User: How can a small helical binder grip a site where exposed aromatic rings sit among charged side chains and bare loop backbone? The target is ribosomal protein bL9 from Fusobacteriota.

Target sequence: MAKIQVILLEDVAGQGRKGEIVTVSDGYAHNFLLKGKKGVLATPEELQKIENRKKKEAKKQEEERNKSLELKKLLESKVLDIPVKAGENGKLFGAITSKEIASQIKEELGLDIDKKKIEANIKNLGPDEVHIKLFTDVKAVIKVNVIAK

Starting binder: SEELRRETLEEFESLIKQARDVMEYIDLTEFRKMSKEDQEEIMKVARGAMRLISELLNDPERSQYLSEKDIKALEDNRDLLRDLLKRMEKVNQ

Predicted starting complex, target first:
Amino acid sequence: MAKIQVILLEDVAGQGRKGEIVTVSDGYAHNFLLKGKKGVLATPEELQKIENRKKKEAKKQEEERNKSLELKKLLESKVLDIPVKAGENGKLFGAITSKEIASQIKEELGLDIDKKKIEANIKNLGPDEVHIKLFTDVKAVIKVNVIAK
Amino acid sequence: SEELRRETLEEFESLIKQARDVMEYIDLTEFRKMSKEDQEEIMKVARGAMRLISELLNDPERSQYLSEKDIKALEDNRDLLRDLLKRMEKVNQ
């Protein structure tokens, strides 16, 4: 009985996940996977296309990771001053927002940072830290100094 | 977490679709005409879908994001798959 290779276009329980190449019986492949548009035949041309796409994506991911590492280096290069209005005892009247932190990074360092990537919980004047997720395994930890205006 | 909620709802939709595809695509008349190997491949998909549905239903971290209607739909489709699988196994013997 012939087995053929099919590239899955969606997850198929018991067989594999989207993007996987599975080796299955010919009738099942044609009548269920291909007819149902759940896969395409893994021809030499399709296999080469997948390999080329994987190489291109891997290169792109590595380039973006390297850019993120350089960005981390710049973000961590100095202590960032954040001027705020504060109440008695140095406690802040309101939270310092990610938008405000992004603006100060732009002003002081000339860097554009997506505010959605900024993690901070600043409650008082003085030294603190801000965390920025730049890439899957790259996080910047920016030392900040919260100062009264 | 919002990411886990989104992934859970996507998994729900995928499992419902997969269960329905097996039931729509395969009737017993067509199944009986398939080779033993083809029949085994289809049964493997049905068993896998049932297993994944059960795993989702039995995982409180994920199932907390499912409504009662969603849970009912998963259970109903799993029951339908179970009945179909029993009939397929009888034919395959």

Advisor: It has to cover greasy surface while compensating polar groups for the water they lose. Here the binder's first and third helices face the target's rings Y28 and F32, its lysines K3 and K38, and the loop from E10 to Q15. All structures and outcomes here are computed, so even plausible effects on binding remain unmeasured predictions.

User: What does the binder swap E41M do?

Advisor: It ranks worse than the start. The glutamate forms a salt bridge with target K3, hydrogen-bonds to Q15 and the S25 backbone, and lies against V24 and Y28. Methionine cannot replace those polar links, which may explain why no reliable pose emerges.

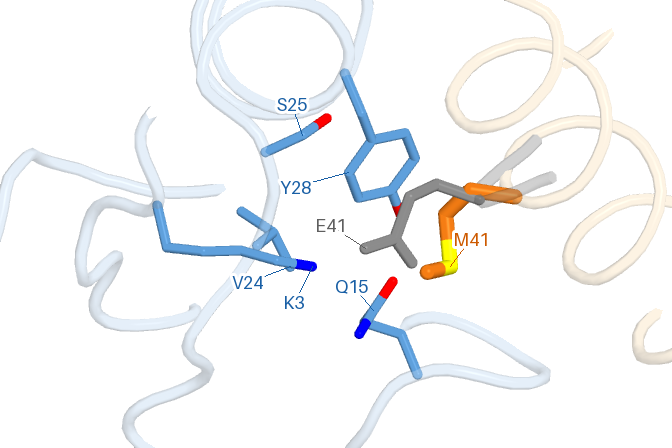
E41M is shown near target K3, Q15, S25 and Y28, with the old side chain gray, the new one orange and target residues blue. Only one of the repeated predictions is pictured each time, with dashes for its possible hydrogen bonds; only those that persist from model to model count as bonds in the text.

User: And Y25F?

Advisor: This variant ranks better and becomes the template, the design that further swaps build on. Tyrosine touches target N31, F32 and K35 and hydrogen-bonds to the N31 backbone. Phenylalanine keeps only the packing against N31 and F32, so the hydroxyl seems dispensable, perhaps costing more to desolvate than its bond repays.

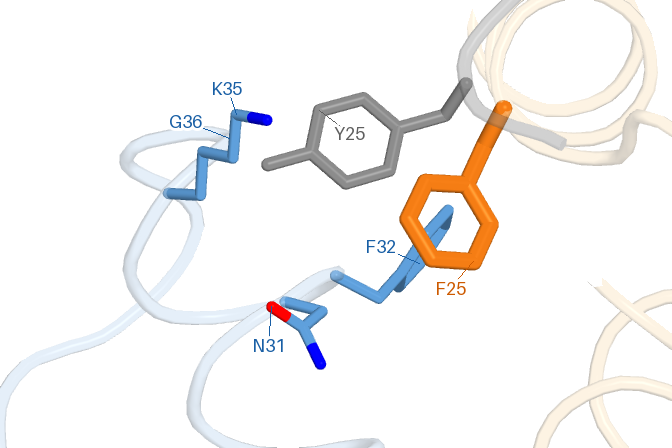
Y25F is shown with target N31, F32 and K35.

User: What about K17A/E37R/E41K?

Advisor: The trio ranks far worse, with no dependable pose. Binder K17 gives up its salt bridge to target E10, and positions 37 and 41 turn positive, the latter beside target K3. Repulsion is plausible, but no swap is isolated.

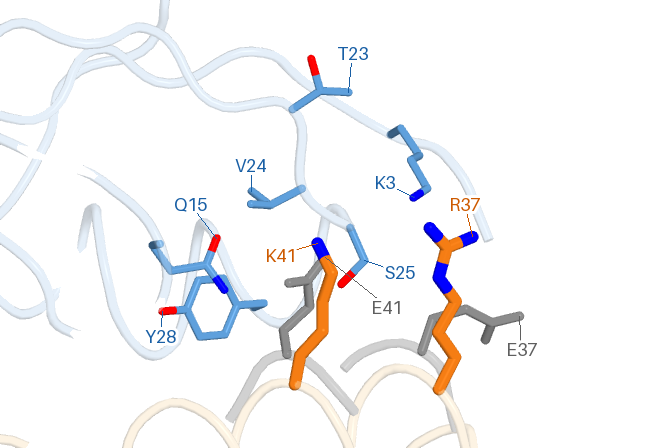
E41K and E37R are shown with target K3, Q15, S25 and Y28.

User: How does D38S fare?

Advisor: Far worse is how it ranks. Aspartate hydrogen-bonds to target S25 and the backbone of G27 and Y28, at the start of a helix, where negative charge is generally welcome. Serine loses the G27 bond, and binder E41 and V45 lose contacts with target Q15. New contacts elsewhere apparently fail to compensate.

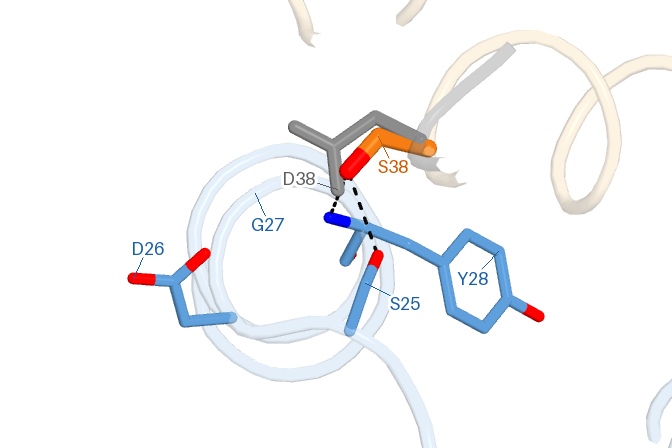
D38S is shown with target S25, G27 and Y28.

User: And I26D?

Advisor: It ranks better, so the template now carries Y25F/I26D. Neither residue at this binder loop position makes a lasting target contact. Binder D21 newly rests against target F32, but the contacts do not really explain the gain.

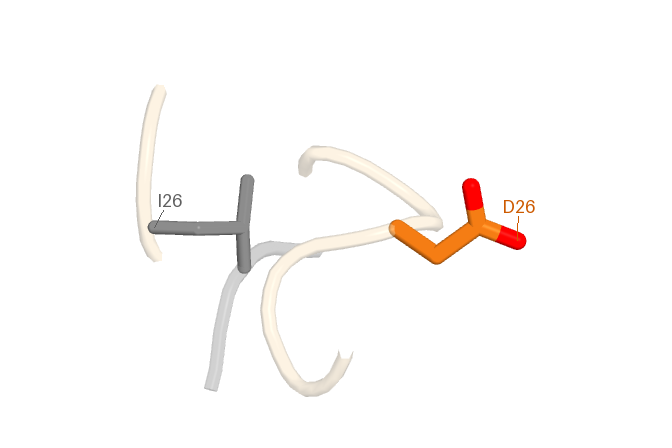
I26D is shown with the old binder laid onto the new pose and no target residue near enough to draw.

User: What does D38S do on this template?

Advisor: Here it ranks about the same and is not kept. Serine again loses the bond to target G27, while binder E41 trades its K3 and Q15 links for more contact with target S25. The templates differ only by I26D, so the swap's cost appears to depend on context.

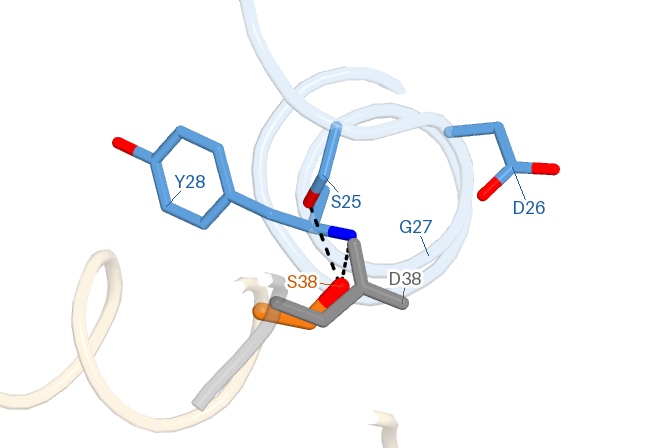
D38S is drawn beside target S25, G27 and Y28.

User: What about M34F?

Advisor: The ranking is essentially unchanged, and so is the template. Methionine in this binder loop only grazes target Y28, whereas phenylalanine settles against N31. Binder D21 meanwhile loses its packing on target F32 and K38, possibly offsetting the gain.

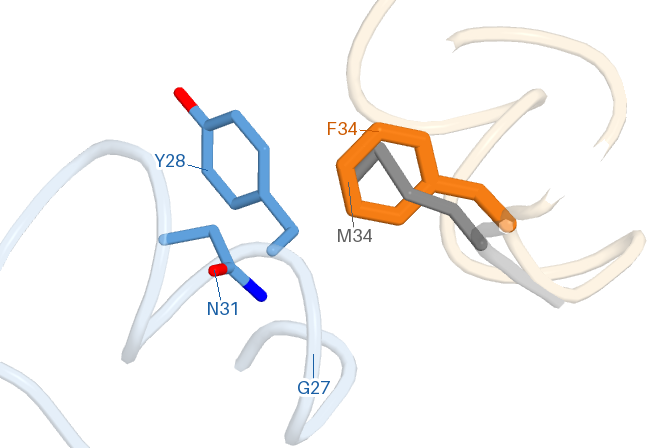
M34F is shown with target G27, Y28 and N31.

User: And D21G/V45S/L52Y?

Advisor: Together they rank far worse. Glycine removes the salt bridge from binder D21 to target K38. Serine replaces valine's packing against target V12, Q15, Y28 and F32 with hydrogen bonds to Y28 and the A13 backbone. Tyrosine touches A13, as leucine does. Either lost interaction could matter, but the effects cannot be separated.

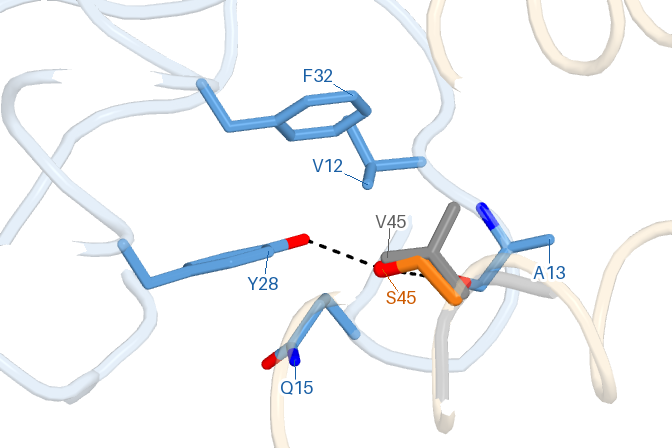
V45S is shown with target V12, A13, Q15, Y28 and F32.

User: How does E41A compare?

Advisor: It ranks far worse than the template. Alanine still touches target Y28 but loses the links to K3, Q15, V24 and S25, and binder D38 loses its bond to target G27. Taken with methionine, this suggests that position 41 needs glutamate's polar end.

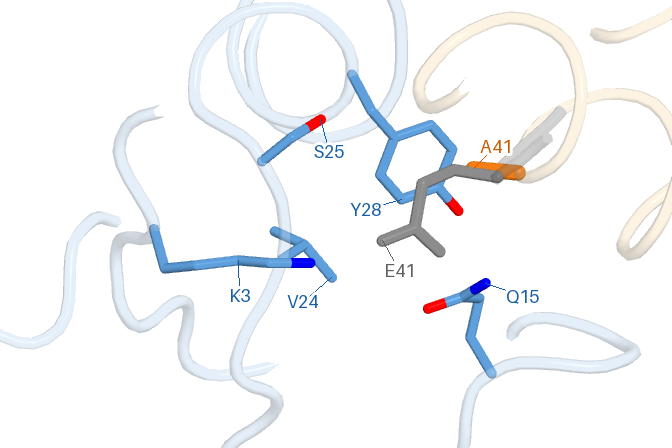
E41A is shown with target K3, Q15, V24, S25 and Y28.

User: And R51K?

Advisor: The variant ranks level with the template and is left aside. Both side chains are positive, and neither keeps in contact with the target from this spot on the third helix.

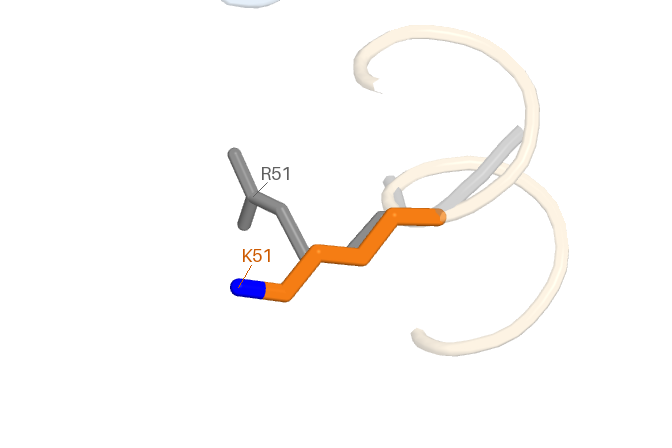
R51K is shown with no target residue close enough to draw.

User: What happens with F25K/D38N/V45M?

Advisor: This set ranks far worse and yields no trustworthy pose. It replaces a ring beside target F32 with a charge, neutralizes the aspartate by target G27, and lengthens a side chain tucked against target Y28. Any of these could be responsible.

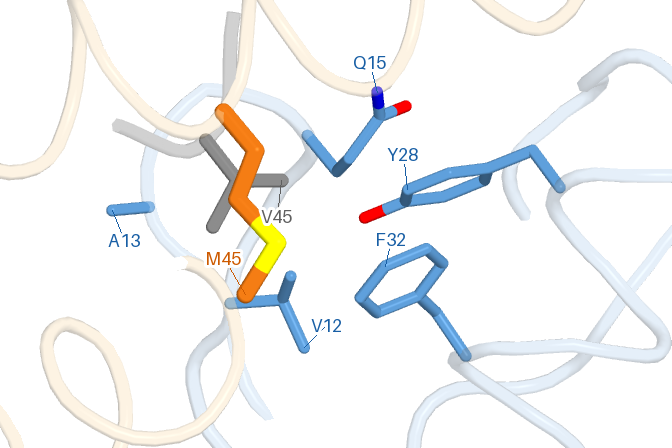
V45M is shown with target V12, Q15, Y28 and F32.

User: What about D21L?

Advisor: Leucine ranks far worse, and the model cannot place the binder with confidence. It might seem suited to target F32, but it forfeits aspartate's salt bridge with target K38. That pairing probably outweighs the aspartate's closeness to the negative target E10.

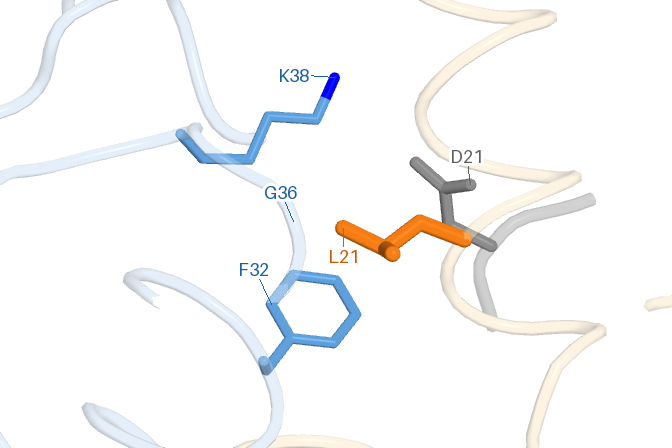
D21L is shown with target F32, G36 and K38.

User: And Q18L/D38Q/K44S?

Advisor: These also rank far worse, without a credible pose. Leucine cannot make binder Q18's hydrogen bonds to the backbone of target D11 and A13. Glutamine may be too long for the spot by target G27, while K44 only brushes the target loop to begin with. Their separate contributions are unknown.

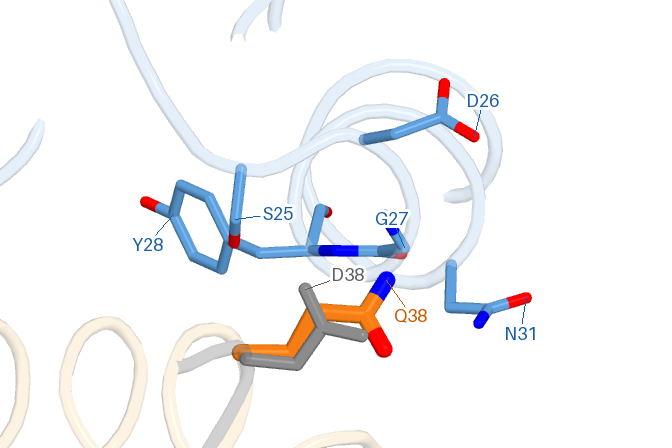
D38Q is shown with target S25, G27 and Y28, the variant laid onto the earlier design's pose.

User: How does D21H do?

Advisor: Histidine ranks far worse. It still lies against target F32 and K38 and adds a hydrogen bond to the F32 backbone, but the salt bridge is gone. As with leucine, the missing negative charge is the likely cause.

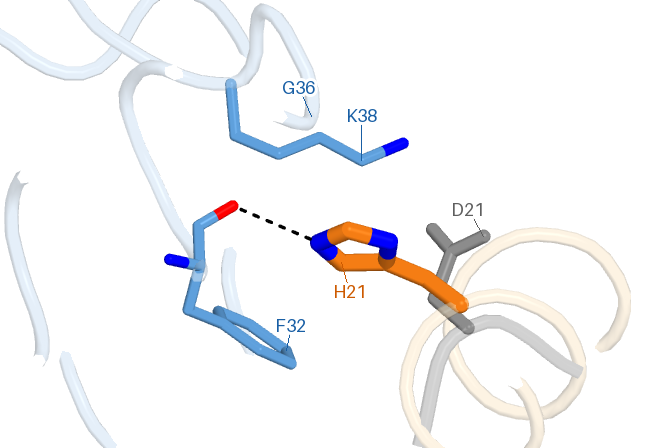
D21H is shown with target F32, G36 and K38.

User: And V45K?

Advisor: The swap ranks far worse and leaves the pose uncertain. Valine nestles among target V12, Q15, Y28 and F32. Lysine would presumably force a long, charged side chain into that mostly nonpolar patch.

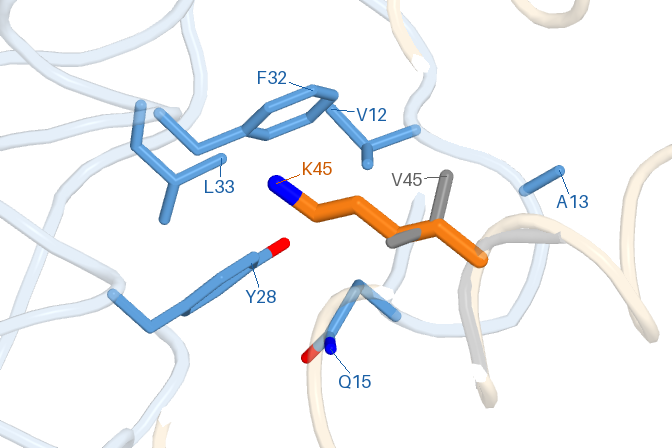
V45K is shown with target V12, Q15, Y28 and F32, the variant laid onto the earlier design's pose.

User: What about M34F/D38S/L52A?

Advisor: The combination ranks better, and all three swaps join the template. Phenylalanine meets target N31, serine bonds to S25 and the Y28 backbone, and alanine retains only a glancing contact with A13. Binder E41 engages target S25 more, while binder K17 exchanges its E10 salt bridge for a bond to the target G36 backbone. M34F and D38S are each neutral on the preceding template, but L52A is never tested alone, so the gain could come from it or from the combination.

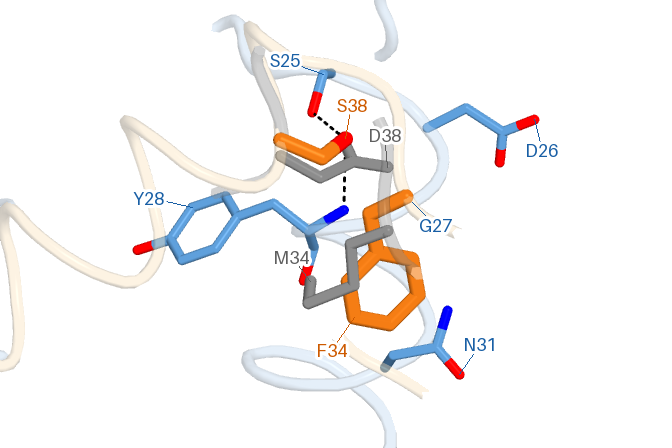
D38S and M34F are shown with target S25, G27, Y28 and N31.

User: And K44Y?

Advisor: Tyrosine ranks worse, so lysine stays. Lysine lies along target G14, whereas the ring only skims A13 and G14. This loop seems to offer an aromatic group little to settle against.

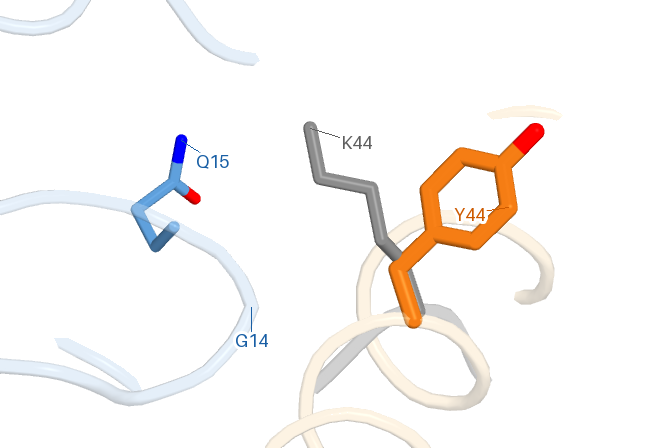
K44Y is shown with target G14 and Q15.

User: What does E37R do alone?

Advisor: It ranks far worse, with no convincing pose. In this template, binder E37 rests against target K3 and S25 and forms a salt bridge with K3. Arginine likely turns that attraction into repulsion.

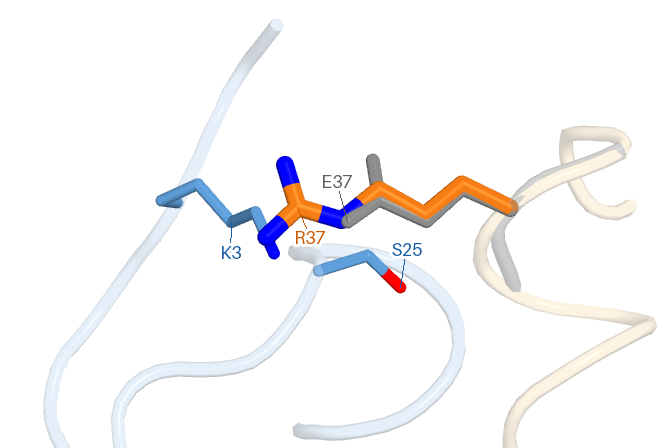
E37R is shown with target K3 and S25, the variant laid onto the earlier design's pose.

User: Which design comes out on top, and what does this target want?

Advisor: The best carries Y25F/I26D/M34F/D38S/L52A. It ranks far better than the start, and its predicted interface is confident.

Final binder: SEELRRETLEEFESLIKQARDVMEFDDLTEFRKFSKESQEEIMKVARGAMRAISELLNDPERSQYLSEKDIKALEDNRDLLRDLLKRMEKVNQ

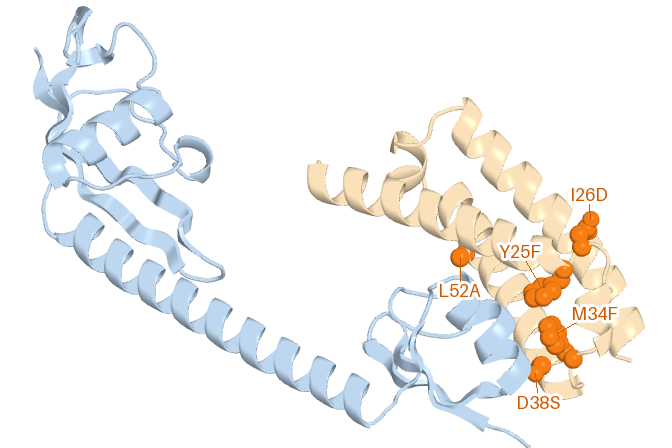
The final complex is shown with the target pale blue, the binder pale orange and the side chains that differ from the start as orange spheres.

The predictions favor a compact nonpolar center flanked by acids. Binder V22 and V45 cover target F32, with V45 also against Y28. Binder D21 pairs with target K38 and E37 with K3, while E41 hydrogen-bonds to target S25. Binder E24 also pairs with target K35, and Q18 bonds to the A13 backbone, though neither is tested alone.

Position 38 takes a short hydrogen-bonding side chain against the start of the target's Y28 helix, with serine acceptable only in some contexts. Phenylalanine is preferred to tyrosine at 25, and aspartate to isoleucine at 26, although neither holds a steady target contact in the final model.

The changes to avoid, by these predictions, are removing the acid at 21 or 41, reversing the charge at 37, burying lysine at 45 and placing tyrosine at 44.